Engineer: A proline in one of the target's helices stands out at this site, with the starting minibinder's methionine and tyrosines gathered around it. The target is a cyanobacterial lysozyme, or possibly one domain of it.

Target: MQGGDPHIRALMRTISAAESNSPRPYSILYGGDHISDLSRHPDLCIPIVAGPNIGNCTTAAGRYQFITTTWLEQAAKYHPQPPGFWFSRQFSFAPEFQDQVVYRWLSDPQAWGVDLVELLRQGQLEEVLAILSPTWTSLGYGIEPNSMTDLLPQIYHQMLEEELRTG

Starting binder: DIIEEFELILKNSDKISSEEMKKTLKKLKKEMAKYPEGSNFSMYFSYMEHFANDGSKKSKKKFFIWLRIFIRILKRLKQ

Predicted structure:
């Protein structure tokens, strides 16, 4: 994503590293297969094969691993191109809209109860990652451990250095 | 003032027992219930309860990260 606040762009790349970590992150499904049609969220429930949720399925898809209900809720608030007049049309899941929905969501203090941008500028990355962990459990500041968690501060600071250099 | 009480608990976090963490969470839930926004934080309260029950050094650190977050929220809500 280009433009906007470099701290939020770095945070988005950090979430992506934890959630999708793929050369093609915008089309990835849970389990590693790819979406062929990004005109909508695929709403494909893929069986969970590890961890405490074995036996359930997830619709997590794309760079930020949106489940269907989260995507629809956040797209309704933040998507720049609402569905057209026709009933069957859905929010586009194209890469640029995945980024814009997440960017606007992360930038909205009402969504989180605090201003994430301000916390990031104050160097409070762990507070931000904790706030986001109920939404993105792979960040590992919630109840579930994740192997990427200890790497996230280094990843974020590297991404922030890059974003500040280009911004 | 309850925010000052939470700030003191946070400052002394290395000395706070699991039982004191549970009592702190109970007080925090009561204070947050005074605000309409309070219902939005039920998942975070569940995480803090888990961390207080677990009692490990890592869980204790996470508990106090969340307490700091809620102190910021309470200060904003009271303004």
């Amino acid at each position: 994503m280009q433009g906007g606040d470099p701290h939020i762009r770095a945070l988005m790349r950090t979430i992506s590293a934890a959630e999708s970590n793929s050369p093609r992150p915008y089309s990835i499904l849970y389990g590693g297969d790819h979406i062929s049609d990004l005109s909508r969220h695929p709403d494909l429930c893929i069986p969970i094969v590890a961890g405490p949720n074995i036996g359930n399925c997830t619709t997590a898809a794309g760079r930020y691993q949106f489940i269907t209900t989260t995507w629809l809720e956040q797209a309704a608030k933040y998507h720049p191109q609402p569905p057209g007049f026709w009933f069957s049309r859905q929010f586009s899941f194209a890469p640029e809209f995945q980024d814009q929905v997440v960017y606007r969501w992360l930038s909205d203090p009402q969504a989180w109860g605090v201003d994430l941008v301000e916390l990031l500028r104050q160097g409070q990355l762990e507070e931000v990652l904790a706030i986001l962990s109920p939404t993105w459990t792979s960040l590992g500041y919630g109840i579930e451990p994740n192997s990427m968690t200890d790497l996230l501060p280094q990843i974020y600071h590297q991404m922030l250095e890059e974003e500040l250099r280009t911004g | 003032d309850i925010i000052e009480e939470f700030e003191l608990i946070l400052k002394n976090s290395d000395k706070i027992s699991s039982e004191e963490m549970k009592k702190t969470l109970k007080k925090l839930k009561k204070e947050m219930a005074k605000y309409p926004e309070g219902s939005n934080f039920s998942m975070y309260f569940s995480y803090m309860e888990h961390f207080a029950n677990d009692g490990s050094k890592k869980s204790k650190k996470k508990f106090f990260i969340w307490l700091r977050i809620f102190i910021r929220i309470l200060k904003r809500l009271k303004q």

How is each candidate judged?

Analyst: Against the incumbent, the best design so far. Every structure and outcome here is computed, with no assay behind it.

Engineer: Does alanine in place of the binder's Ile69 make it a weaker binder?

Analyst: Yes, it is predicted to be weaker. Ile69, in helix 4, rests against the target's Glu127 and Ile131, and with alanine no reliable pose emerges. In this arrangement, a methyl group probably leaves too much space unfilled.

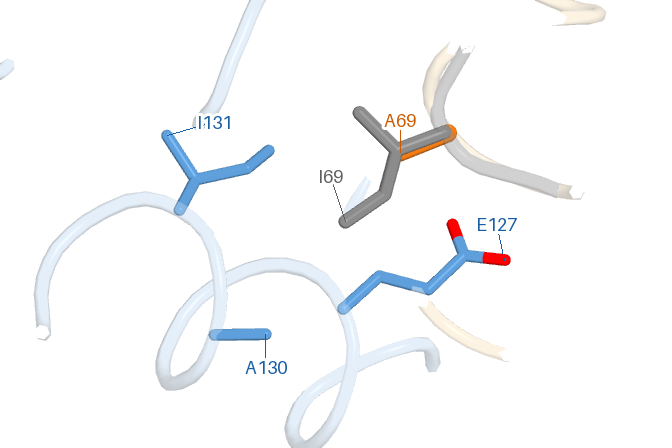
Alanine in place of Ile69 near target Glu127 and Ile131, with the old side chain gray, the new one orange and target residues blue. Each close-up shows one of several predicted models, with close polar atoms joined by dashes; a bond that most other predictions lack is treated as absent in the text.

Engineer: Identify the impact of isoleucine in place of Tyr44, threonine in place of Tyr47, arginine in place of Trp66 and phenylalanine in place of Ile69.

Analyst: Predicted binding strength decreases, and the pose becomes uncertain. In the incumbent, both helix 3 tyrosines lie on the target's Pro134, while Trp66 covers Ala130 and Ile131. Losing those rings and bringing a charge to a nonpolar patch could both hurt, but the effects cannot be separated.

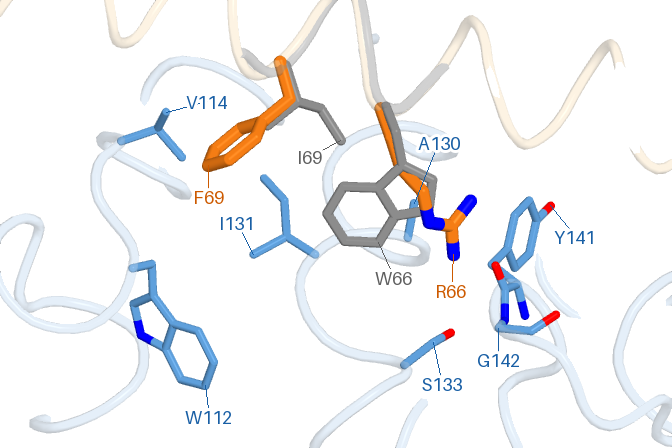
Phenylalanine in place of Ile69 and arginine in place of Trp66, near target Ala130 and Ile131.

Engineer: How does asparagine in place of Arg72 affect the favourability of binding?

Analyst: It goes down in the prediction, leaving no dependable pose. From helix 4, Arg72 touches the target's Leu119 and forms a salt bridge with Glu127. Short, neutral asparagine presumably replaces neither interaction.

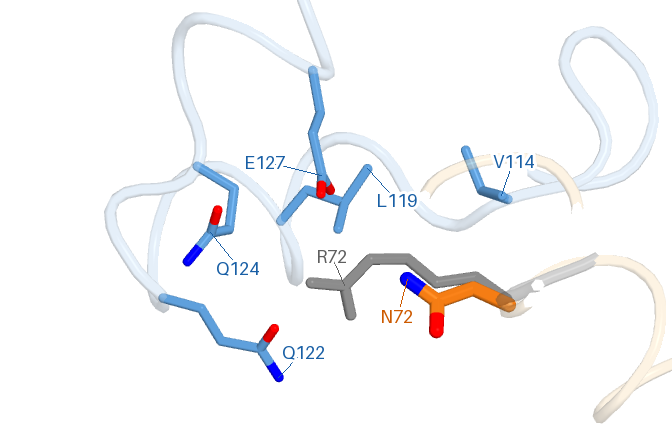
Asparagine in place of Arg72, near target Leu119 and Glu127.

Engineer: Is complex formation favoured or disfavoured by lysine in place of Met43?

Analyst: Strongly favoured, as modelled, so this becomes the incumbent. Methionine in helix 3 only leans on the target's Pro134. Lysine keeps that contact and adds a hydrogen bond to the proline's backbone, while binder Arg76 gains contact with target Pro109. A carbon chain ending in a hydrogen-bond donor seems to suit this spot.

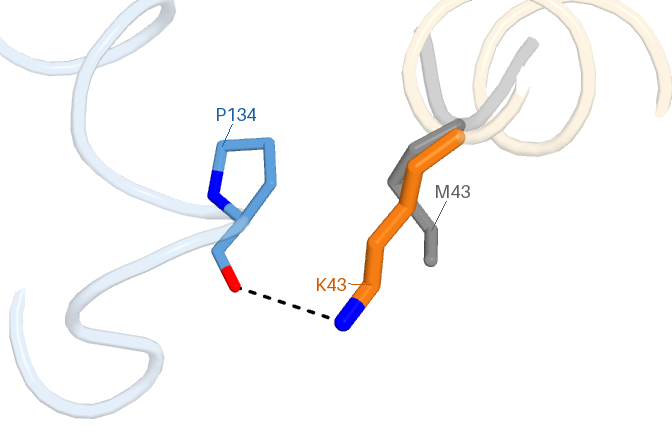
Lysine in place of Met43, beside target Pro134.

Engineer: Is binding preserved, improved or reduced with valine in place of Tyr47, tyrosine in place of Phe51, lysine in place of Arg68 and phenylalanine in place of Arg72?

Analyst: Greatly reduced in the prediction, with no trustworthy pose. The incumbent's rings at 47 and 51 cover the target's Gly142 and Ile143 loop, and both arginines pair with Glu127. Both regions are disturbed, so no single change takes the blame.

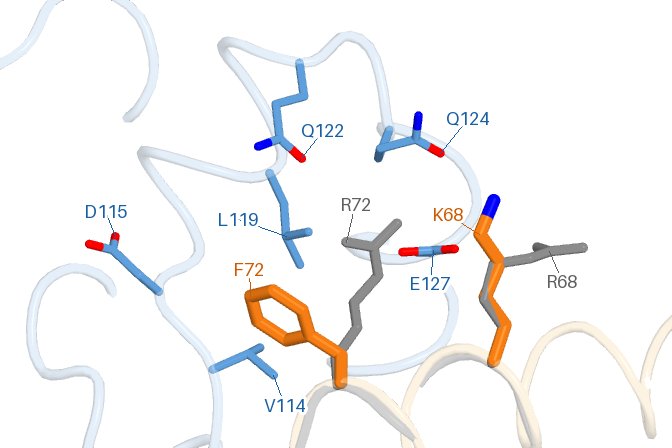
Phenylalanine in place of Arg72 and lysine in place of Arg68, near target Leu119 and Glu127.

Engineer: Would glutamate in place of Arg68 weaken the binder?

Analyst: Yes, the predicted loss is large, and the binder finds no clear placement. Arg68, in helix 4, forms a salt bridge with the target's Glu127. Reversing its charge likely turns attraction into repulsion.

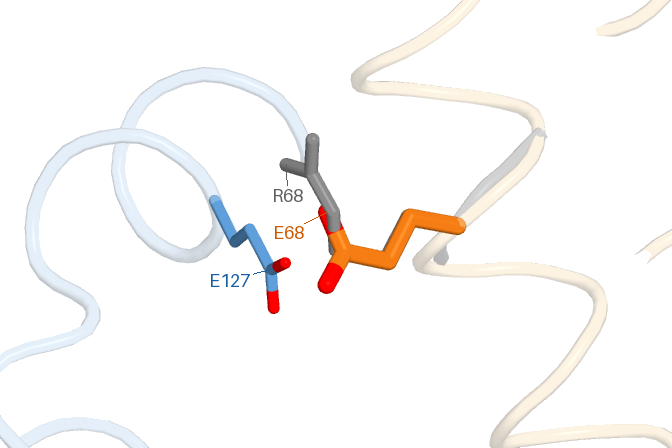
Glutamate in place of Arg68, near target Glu127.

Engineer: What is the impact of tryptophan in place of Phe41 with leucine in place of Ile69?

Analyst: Computed binding strength decreases. At loop position 41, tryptophan settles on the target's Gly113, which phenylalanine only grazes. Leucine keeps target Ile131 but loses Glu127, and binder Lys43 stops packing against Pro134. New contacts, including a salt bridge from binder Lys58 to target Asp150, apparently do not compensate.

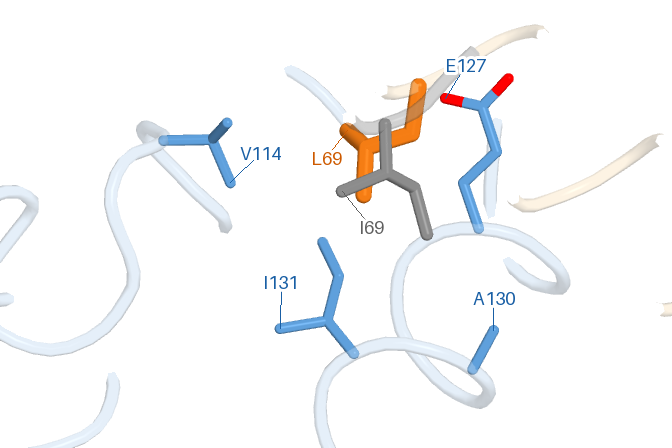
Leucine in place of Ile69, near target Glu127 and Ile131.

Engineer: What happens to the favourability of binding with leucine in place of Trp66?

Analyst: It is predicted to go up, and leucine is carried forward. The helix 4 tryptophan lies across the target's Ala130, Ile131 and Pro134, whereas leucine just brushes Ala130. However, binder Ile65 now reaches target Tyr141, and binder Ile73 reaches Val114. Less bulk may let the helix seat better.

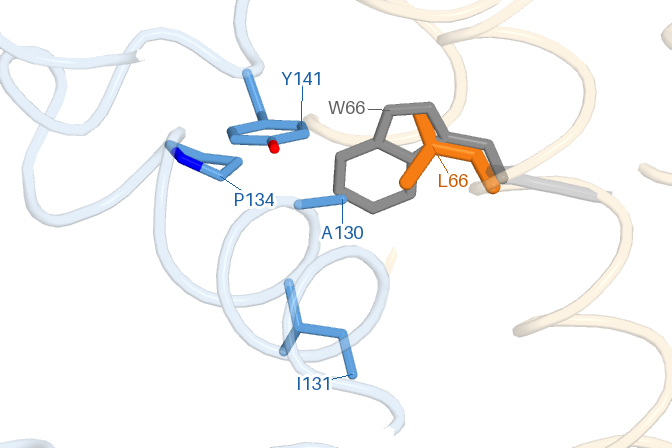
Leucine in place of Trp66, near target Ala130, Ile131 and Pro134.

Engineer: Is the complex favoured by phenylalanine in place of Tyr44, glutamine in place of Tyr47, proline in place of Ile65 and histidine in place of Ile69?

Analyst: It is heavily disfavoured in the prediction, with no settled pose. Phenylalanine lacks the hydroxyl available for Tyr44's hydrogen bond to the target's Ile131 backbone, and glutamine removes a ring from Pro134. Both isoleucines lie against target Glu127, and proline may also distort helix 4. Any of these could contribute.

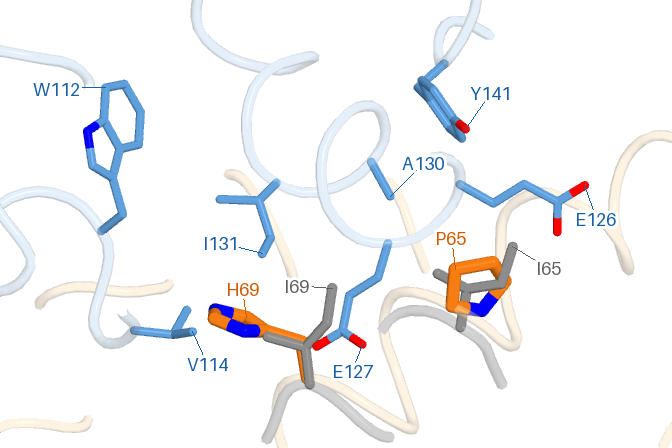
Histidine in place of Ile69 and proline in place of Ile65, near target Glu126, Glu127 and Ile131.

Engineer: Is binding preserved, improved or reduced by asparagine in place of Tyr44 with isoleucine in place of Phe45?

Analyst: Improved, by prediction, and both changes join the incumbent. Asparagine gives up the tyrosine's hydrogen bond and only skims the target's Ala130, Ile131 and Pro134. Neighbouring position 45 has no lasting target contact before or after. Binder Phe41 gains contact with target Trp112, but the contacts do not really explain the gain.

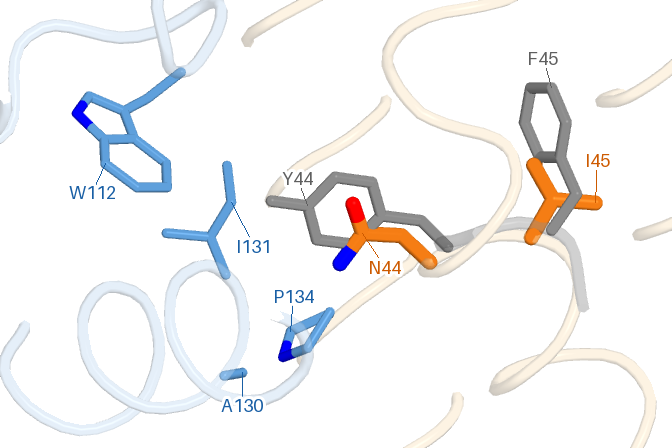
Asparagine in place of Tyr44 and isoleucine in place of Phe45, near target Ile131 and Pro134.

Engineer: Does tyrosine in place of Arg72 make a weaker binder?

Analyst: Yes, much weaker as computed, and no convincing pose remains. The arginine lies along the target's Val114 and Leu119 and pairs with Glu127. With its neighbours unchanged, the binder seems to depend on that salt bridge.

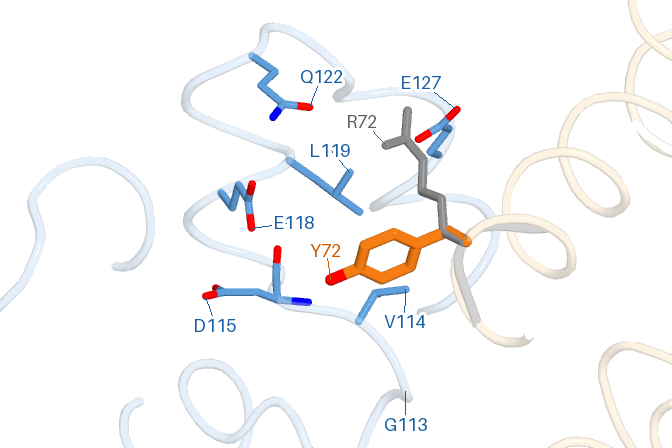
Tyrosine in place of Arg72, near target Val114, Leu119 and Glu127.

Engineer: Identify the impact of leucine in place of Phe41, alanine in place of Ile69, tyrosine in place of Arg72 and asparagine in place of Arg76.

Analyst: Predicted binding strength increases, giving a new incumbent with a shifted pose. Ala69 sits on the target's Gly113, Tyr72 on Pro109 and Gly113, and Leu41 stays on Trp112. Asn76 hydrogen-bonds to target Gln110, which arginine hardly touches, and binder Asn44 bonds to the Ile131 backbone. Ala69 and Tyr72 each lose ground alone in earlier designs, but here they face a different surface. The credit belongs to the set.

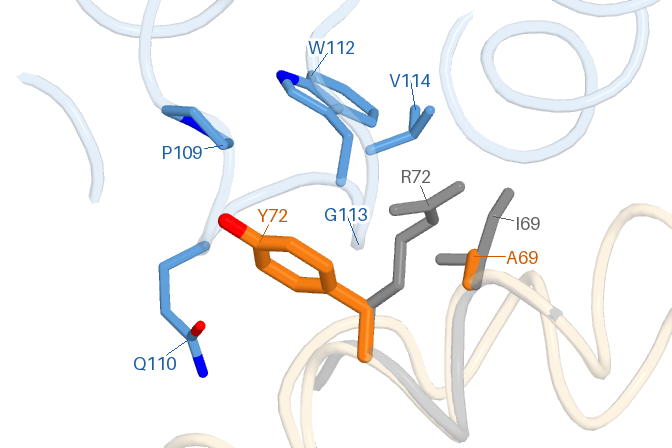
Tyrosine in place of Arg72 and alanine in place of Ile69, near target Pro109, Gln110 and Gly113.

Engineer: How is the favourability of binding affected by lysine in place of Asn53?

Analyst: It is essentially unaffected in the prediction, so the incumbent stays. Neither side chain at this helix 3 position keeps contact with the target, which probably explains the indifference.

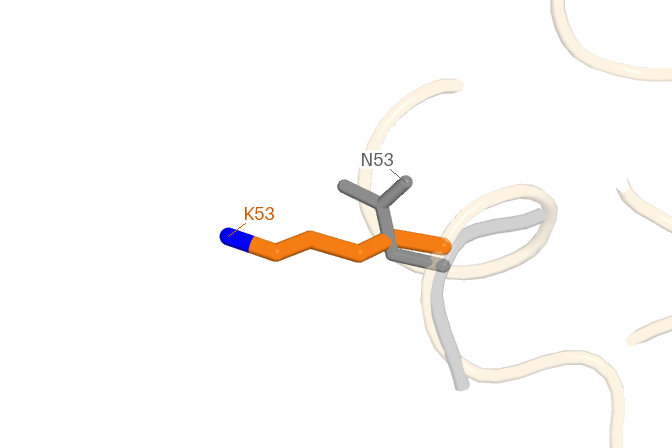
Lysine in place of Asn53, with no target residue close enough to draw.

Engineer: Is complex formation favoured or disfavoured by glutamine in place of Met48?

Analyst: Sharply disfavoured, as modelled, with the pose left in doubt. Met48 has no steady hold on the target, so contacts offer no explanation. It may support helix 3 within the binder's core, where a polar amide would fit poorly.

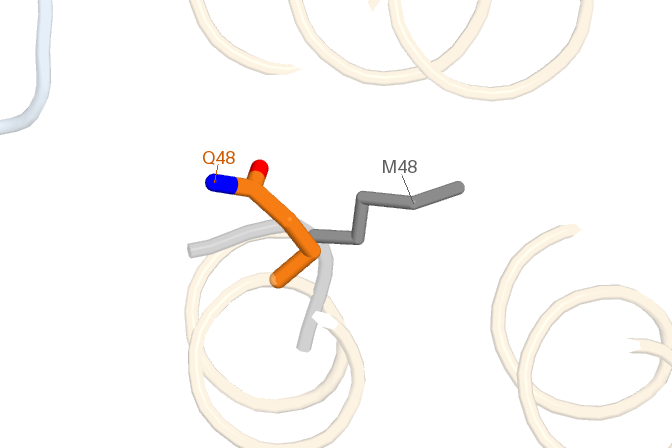
Glutamine in place of Met48, with no target residue close enough to draw.

Engineer: Does tryptophan in place of Tyr47 preserve, improve or reduce binding?

Analyst: Predicted binding is reduced. Tryptophan keeps the target's Pro134, Gly142 and Ile143 and adds Ser133 and Tyr141. But the pose moves, and binder Asn44 and Lys62 lose their hydrogen bonds to the Ile131 and Tyr141 backbones, though Lys62 finds Gly140. The larger ring may push its neighbours out of position.

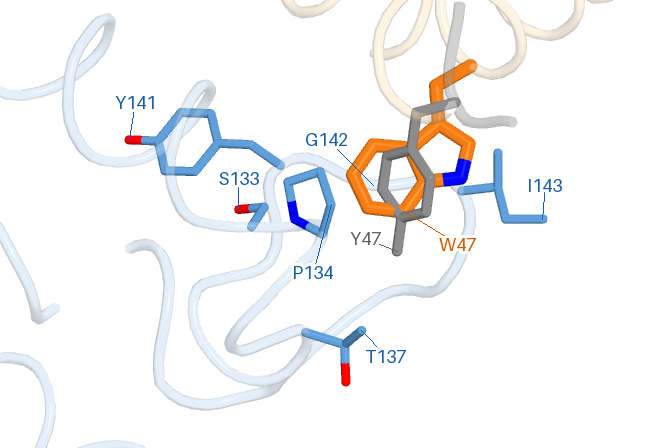
Tryptophan in place of Tyr47, near target Pro134, Gly142 and Ile143.

Engineer: Is the binder weaker with asparagine in place of Glu37 and leucine in place of Glu49?

Analyst: Yes, far weaker by prediction. Neither glutamate holds the target. Asn37, in a loop, only brushes target Gln110, and Leu49 in helix 3 makes no lasting contact. The pose shifts, taking binder Asn44 off Pro134 and Ile65 off Ile131, though the contacts do not show why.

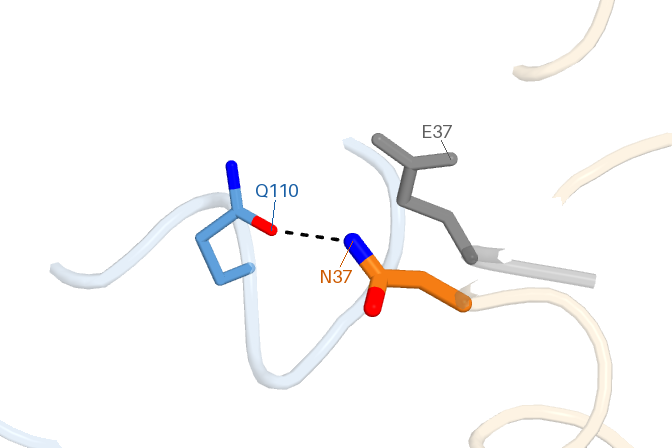
Asparagine in place of Glu37, near target Gln110.

Engineer: Which design is best overall?

Analyst: The incumbent carrying Leu41, Lys43, Asn44, Ile45, Leu66, Ala69, Tyr72 and Asn76. It is predicted to bind far better than the start, with a confidently modelled interface.

Its sequence: DIIEEFELILKNSDKISSEEMKKTLKKLKKEMAKYPEGSNLSKNISYMEHFANDGSKKSKKKFFILLRAFIYILKNLKQ

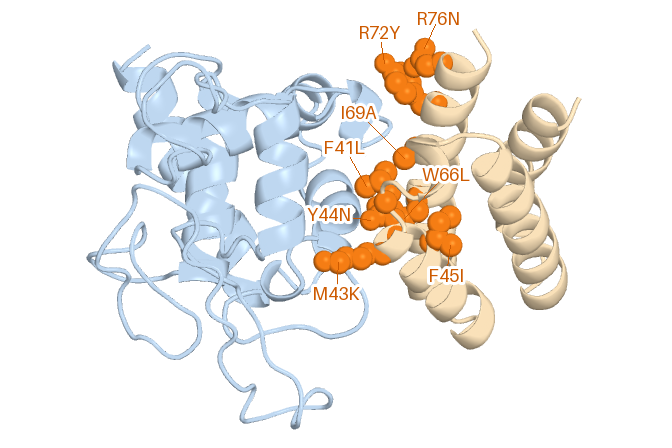
The whole final complex, with the target pale blue, the binder pale orange and the side chains that differ from the start as orange spheres.

Engineer: What does this target want from a binder?

Analyst: On helix 3, the predictions favour lysine at 43 against the target's Pro134 and tyrosine at 47 spanning Pro134, Gly142 and Ile143. His50 and Phe51 help cover that loop, and Asn44 bonds to the Ile131 backbone.

On helix 4, they favour a positive charge at 68 for Glu127 and moderate nonpolar side chains at 65 and 66 over Ile131, with Lys62 bonding to the Tyr141 and Gly142 backbone. Small Ala69, aromatic Tyr72 and polar Asn76 fit the target's Pro109 to Gly113 stretch as a group, alongside Leu41.

They argue against a negative charge at 68, tryptophan at 47 or 66, glutamine at 48, and giving up Ile69 or Arg72 in isolation.